Q: What are the starting sequences?

A: The target is a bacterial HicA family toxin from a type II toxin-antitoxin system: MKLPRDLSGTEVARRLARHYGYRVTRTRGSHMTVTLTARGEDHQVTVPRHRDVRIGTLNAIIADVAAFLGLPKQAVCDTLFG

The binder is a nanobody, numbered sequentially along its chain: QVQLVESGGGSVQAGGSLRLSCAASGRTDSINDMAWFRQAPGKERENVAVISWDGGTTYYAESVKGRFTISRDNAKNTVYLQMNSLKPEDTAVYYCAAADWVAPDPYDPNEYKYWGQGTQVTVSS

A model of the two together, with the target as the first chain:
């Protein structure tokens, strides 16, 4: 799975909002919480607010979203970045 | 609550430059996207530029690319629009806007919750 480098956390949050409907519900310092309500459940994901989100952090965000949506990680990656 | 106050508008000859400022006050730590919009008489309000909280992502309307630069000073809670090579068609009321979320469509004025009262920019030929 190839992940973009030098992606800002704001751009990660924007793509989650655009493609899956996640919305920022809390902002605290260098992090924000994006939330999606689906199937009667709320799923919260923490996204950094800084410019260069590290690949490990991005991979963890993708895995978390994929697990909630019941999708393969690669499918989420392709939707966000492909 | 967030209040936005624009300044720096005025009259200038074509080819000239102006710098607009937008000072934010109130609960500014929750602000994410900030933007400039403009509205000419008889026209719909249109996006000019957008900047993310961290300054790492900027968006520009095609009509202003290469001439306008949006920037942000979070220590001062202020967003700027440097407008160079001004043209008569840039004449409009310029509005500062802000959202406490990250807009899926940063060009859409409906994505922005807070608005200033506007500052007039007039470019004469």
């Amino acid at each position: 799975m190839k992940l973009p480098r030098d992606l800002s956390g704001t751009e990660v949050a924007r793509r989650l909002a655009r493609h899956y409907g996640y919305r920022v519900t809390r902002t605290r310092g260098s992090h924000m919480t994006v939330t999606l309500t689906a199937r009667g459940e709320d799923h919260q994901v923490t996204v950094p607010r800084h410019r260069d989100v590290r690949i490990g952090t991005l991979n963890a965000i993708i895995a978390d979203v994929a697990a909630f949506l019941g999708l393969p990680k690669q499918a989420v990656c392709d939707t966000l970045f492909g | 609550q967030v209040q936005l106050v624009e300044s720096g508008g005025g009259s200038v000859q074509a080819g000239g430059s102006l710098r607009l400022s937008c000072a934010a006050s109130g609960r500014t730590d929750s602000i994410n996207d900030m933007a400039w919009f403009r509205q000419a008489p008889g026209k719909e309000r249109e996006n000019v530029a957008v900047i993310s909280w961290d300054g790492g992502t900027t968006y520009y309307a095609e009509s202003v690319k290469g001439r306008f630069t949006i920037s942000r000073d979070n220590a001062k809670n202020t967003v700027y629009l440097q407008m160079n090579s001004l043209k008569p068609e840039d004449t409009a009321v310029y509005y500062c806007a802000a959202a406490d979320w990250v807009a899926p469509d940063p060009y859409d004025p409906n994505e922005y919750k807070y608005w200033g009262q506007g500052t007039q920019v007039t470019v004469s030929s």

Q: Where do they meet?

A: The site spans a target helix carrying T10, E11, R14 and R18, strand residues V24, T27 and M32, and a loop bearing R49, H50 and R51. Every structure and effect on binding here is a computational prediction, not an experimental measurement.

Q: What does V to D at position 102 do?

A: It ranks lower than the start, which stays. In CDR3, V102 nestles among target T10, A13, R14, V24 and M32, while the variant cannot be placed reliably. This largely nonpolar patch probably disfavors a buried charge.

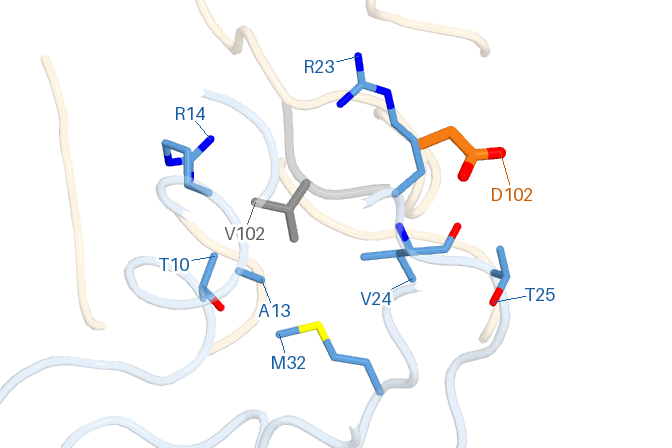
V to D at position 102, overlaid on the earlier pose near target A13, V24 and M32, with the old side chain gray, the new orange and target residues blue. Throughout, dashed lines are the polar contacts of just the one model drawn; a bond that most other predictions lack is treated as absent in the text.

Q: And N to D at position 32?

A: The swap is predicted to be harmful and is dropped. CDR1's N32 hydrogen-bonds to target T27 and R49; with aspartate, the pose becomes uncertain. The amide may be needed as a donor, a role aspartate cannot fill.

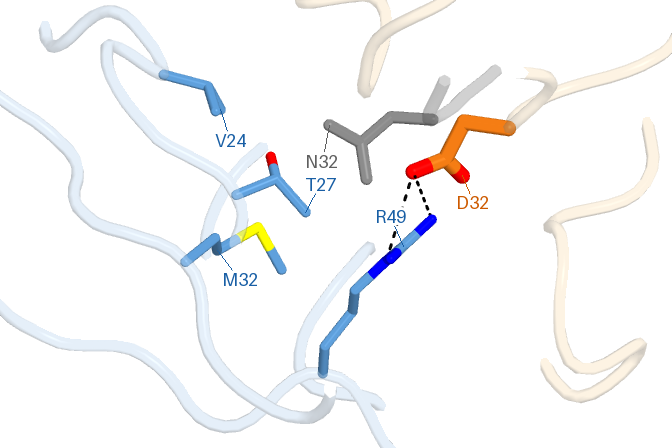
N to D at position 32, with target T27 and R49.

Q: G to A at position 56, with P to G at position 104?

A: The pair scores below the start, has no dependable pose and is discarded. G56 only grazes target R51, whereas P104 rests against target A17 and R18 and bonds to R18 through its backbone. Glycine might loosen CDR3, but either swap could be responsible.

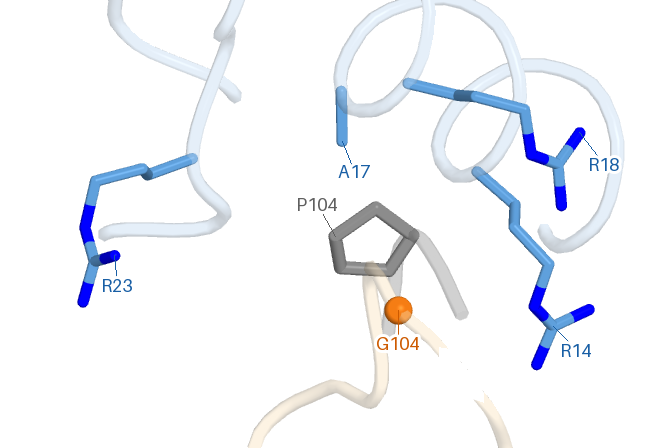
P to G at position 104, with target A17 and R18.

Q: W to F at position 53?

A: This ranks higher and becomes the best design so far. Both rings lie against target R49, and binder D54 gains a hydrogen bond to target T10. The smaller ring may let CDR2 settle more favorably.

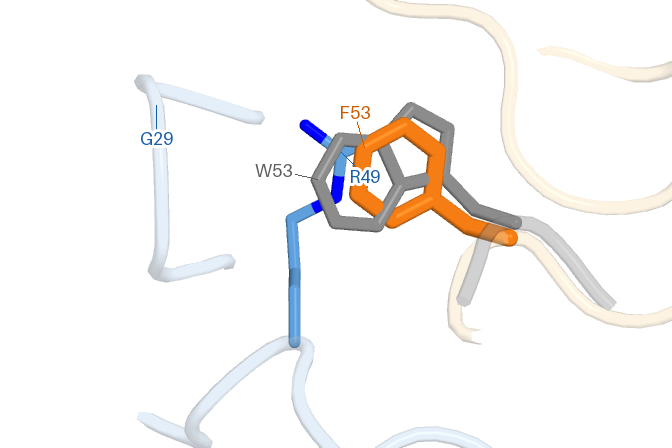
W to F at position 53, with target G29 and R49.

Q: T to S at position 57?

A: It is predicted to be helpful and is kept. Threonine only brushes target S8 and E11, but serine hydrogen-bonds to E11. Binder S52 gains a bond to target T10, and D54 to the target backbone at G9 and T10, although V102 loses touch with T10. Shedding a methyl group plausibly lets the hydroxyl approach better.

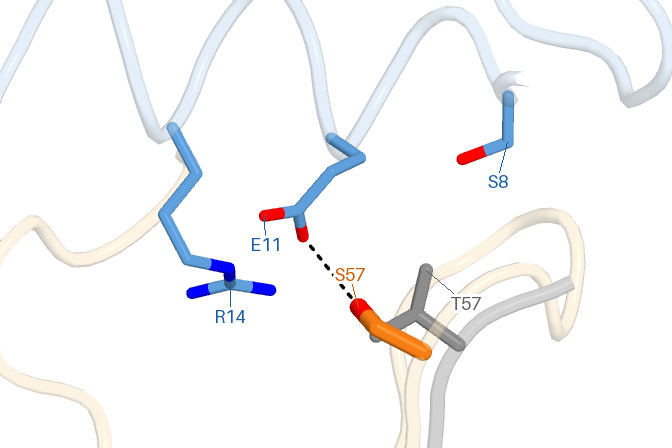
T to S at position 57, with target S8, E11 and R14.

Q: D to V at position 100, with V to I at position 102?

A: Together they score far below the best design so far and are dropped. D100 merely skirts target V24 and T27, while V102 occupies the nonpolar patch. The variant's placement is unreliable, and this trial cannot separate the swaps.

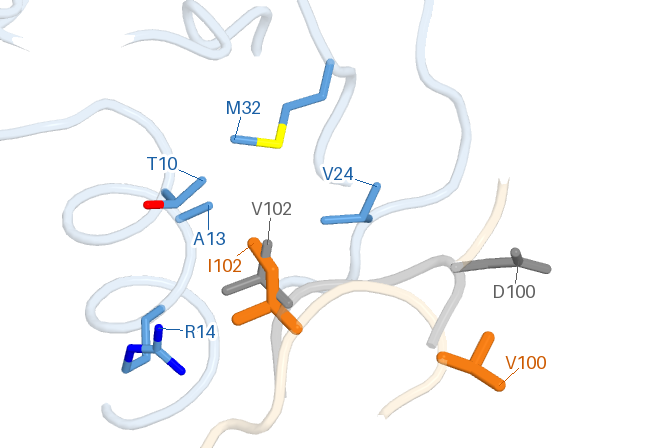
D to V at position 100 and V to I at position 102, with target A13, V24 and M32.

Q: S to N at position 30, with V to I at position 102?

A: This pair ranks higher, and both carry forward. N30 stays marginal to target T27 and R49, like the serine. I102 keeps valine's contacts and regains target T10, perhaps filling the patch better, though neither swap is isolated. Binder D54 adds a bond to target H50's backbone, and binder Y59 switches its hydrogen bond from target R14 to R18.

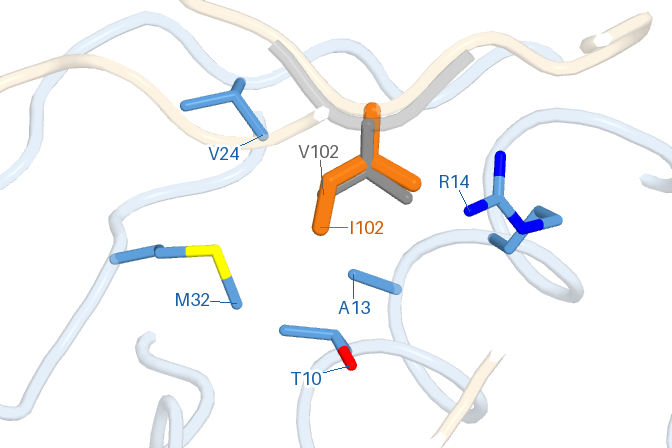
V to I at position 102, with target T10, A13, R14, V24 and M32.

Q: D to Y at position 54, with S to T at position 57?

A: They rank much lower, lack a trustworthy pose and are rejected. D54 hydrogen-bonds to target S8 and T10 and the backbone of G9, T10 and H50, a network that bulky tyrosine probably cannot reproduce. Yet S57, bonded to target E11 and R14, also reverts to the less favored threonine.

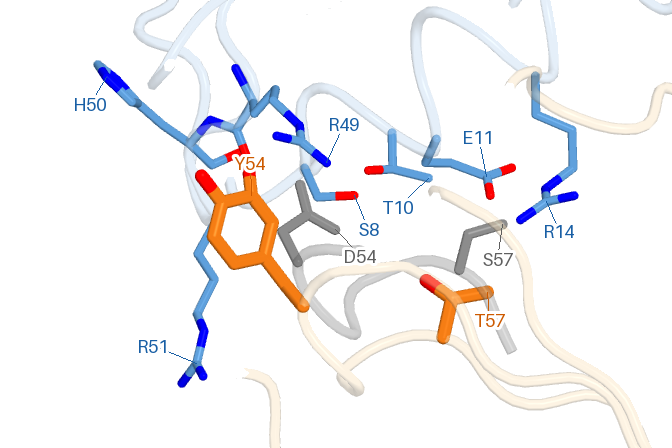
D to Y at position 54 and S to T at position 57, with target S8, T10, E11 and H50.

Q: D to V at position 100 alone?

A: It is predicted to be very harmful and is not kept. The pose becomes doubtful, which D100's faint contact with target V24 and T27 does not explain. Aspartate may support CDR3's shape, and its loss could account for the earlier paired result.

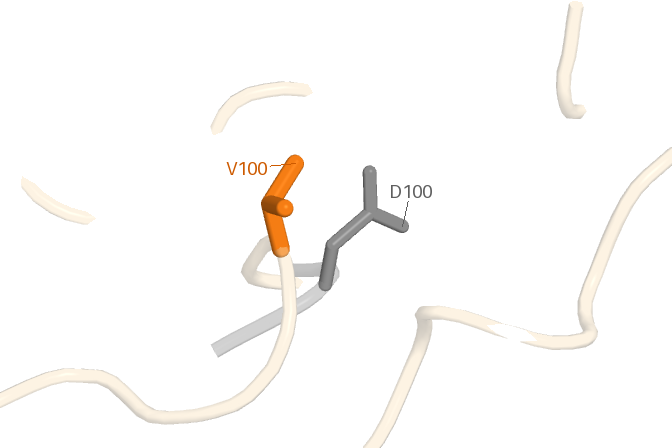
D to V at position 100, overlaid on the earlier pose, with no target residue close enough to draw.

Q: S to I at position 57, with P to T at position 106?

A: The combination scores far below the best design so far and is set aside, its docking unresolved. Isoleucine lacks the hydroxyl that suits target E11 and R14. P106 has little contact with target R14 and R18 but may stiffen CDR3, so the cause remains open.

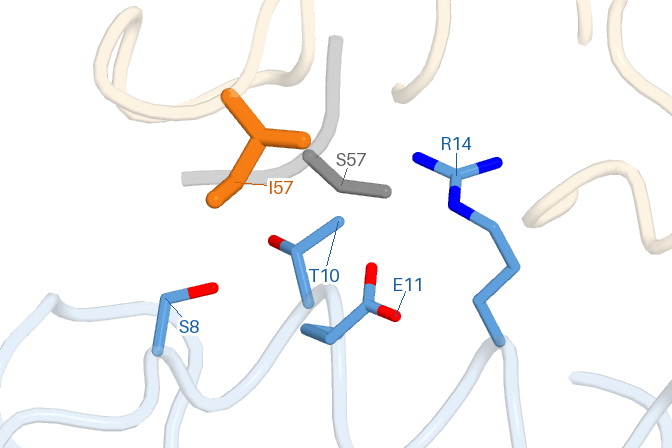
S to I at position 57, with target E11 and R14.

Q: N to R at position 32, with P to L at position 106?

A: These rank far lower and are dropped, with no convincing pose. A long, positive arginine replaces the amide bonded to target T27 and R49, and might crowd or repel R49. Losing the peripheral proline could also contribute.

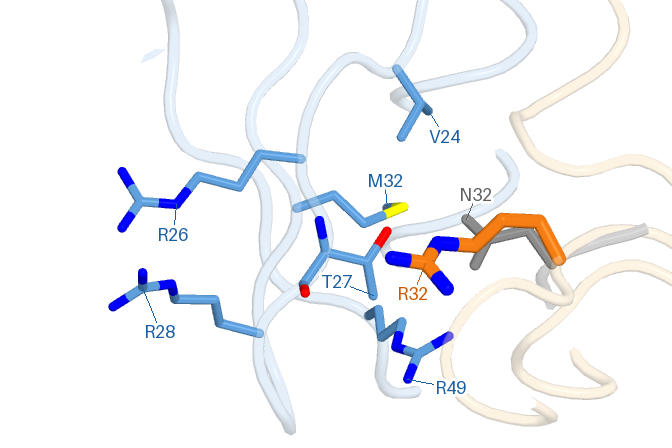
N to R at position 32, overlaid on the earlier pose, with target T27, R28 and R49.

Q: V to I at position 50?

A: It scores well below the best design so far, so valine stays. V50 just reaches target R14; isoleucine makes no lasting contact. Binder N32 loses its bond to target T27, D54 its bond to target H50's backbone, and S57 its packing against target E11. The extra bulk may nudge neighboring loops.

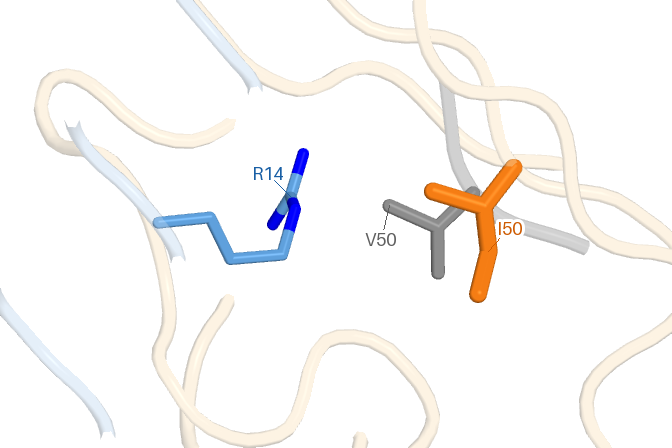
V to I at position 50, with target R14.

Q: I to E at position 31, with I to W at position 102?

A: The pair is predicted to be strongly harmful and is discarded; no reliable arrangement emerges. Tryptophan may overfill the patch around target A13, V24 and M32. I31 bonds to target R49 through its backbone, which glutamate could disturb indirectly, so neither swap takes sole blame.

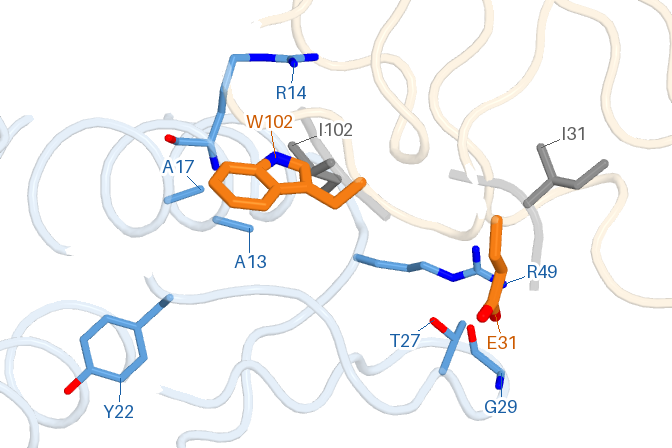
I to E at position 31 and I to W at position 102, overlaid on the earlier pose, with target A13, R14 and R49.

Q: D to Y at position 105, with D to S at position 108?

A: This ranks higher, becoming the best design so far. Neither aspartate touches the target consistently, nor does S108, but Y105 leans against target R18. Binder Y59 gives up its packing against target R14 and its bond to R18. Aromatic rings pair well with arginine, though the gain belongs to both swaps together.

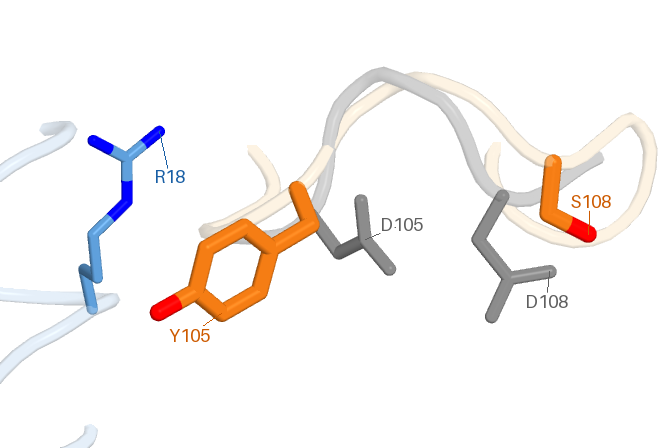
D to Y at position 105 and D to S at position 108, with target R18.

Q: S to D at position 52, with G to T at position 55?

A: They score far lower, leave the pose unsettled and are dropped. S52 hydrogen-bonds to target T10, and G55's backbone to target R51. A charge near binder D54 or a branched residue replacing flexible glycine could each upset CDR2.

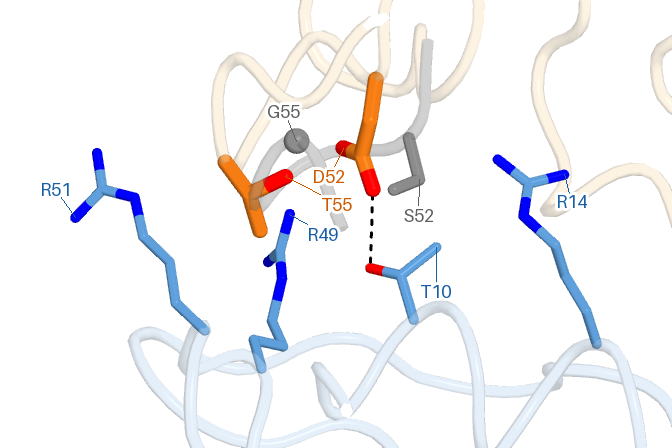
S to D at position 52 and G to T at position 55, with target T10 and R51.

Q: Y to L at position 105?

A: It ranks much lower, so tyrosine stays. Leucine contacts target R14 instead of R18, suggesting that greasy bulk cannot substitute for the ring against R18.

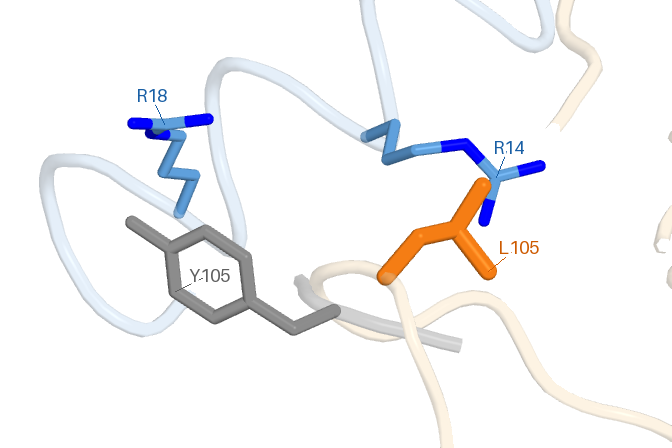
Y to L at position 105, with target R14 and R18.

Q: Which design is best overall?

A: The one carrying N30, F53, S57, I102, Y105 and S108 ranks far above the start, with a confidently predicted interface: QVQLVESGGGSVQAGGSLRLSCAASGRTDNINDMAWFRQAPGKERENVAVISFDGGSTYYAESVKGRFTISRDNAKNTVYLQMNSLKPEDTAVYYCAAADWIAPYPYSPNEYKYWGQGTQVTVSS

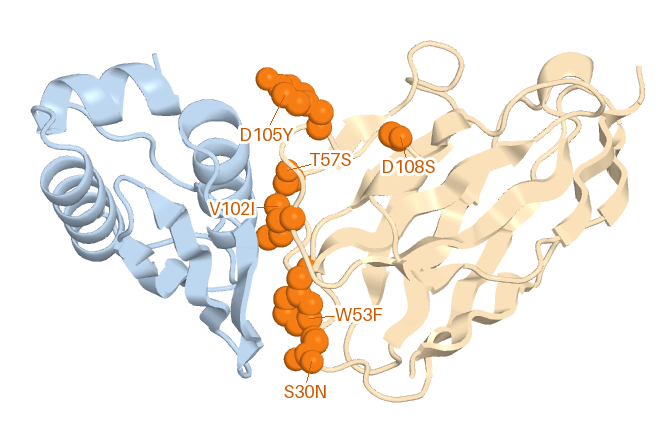
The final complex, with the target pale blue, the binder pale orange and side chains differing from the start as orange spheres.

Q: What does this target want from a binder?

A: The predictions favor small polar side chains in CDR2: S52 and D54 around target T10, and S57 at target E11. They favor a medium-sized hydrophobic residue at binder position 102 for the patch around target A13, V24 and M32. The target's arginines are met by binder F53 and N32 at R49, D33's salt bridge at R14, and P104 and Y105 at R18.

Swaps to avoid are aspartate at binder position 32 or 102, isoleucine at 50, valine at 100 and leucine at 105. Bulky replacements at 32, 54 and 102 also look unfavorable, though that evidence comes only from paired swaps.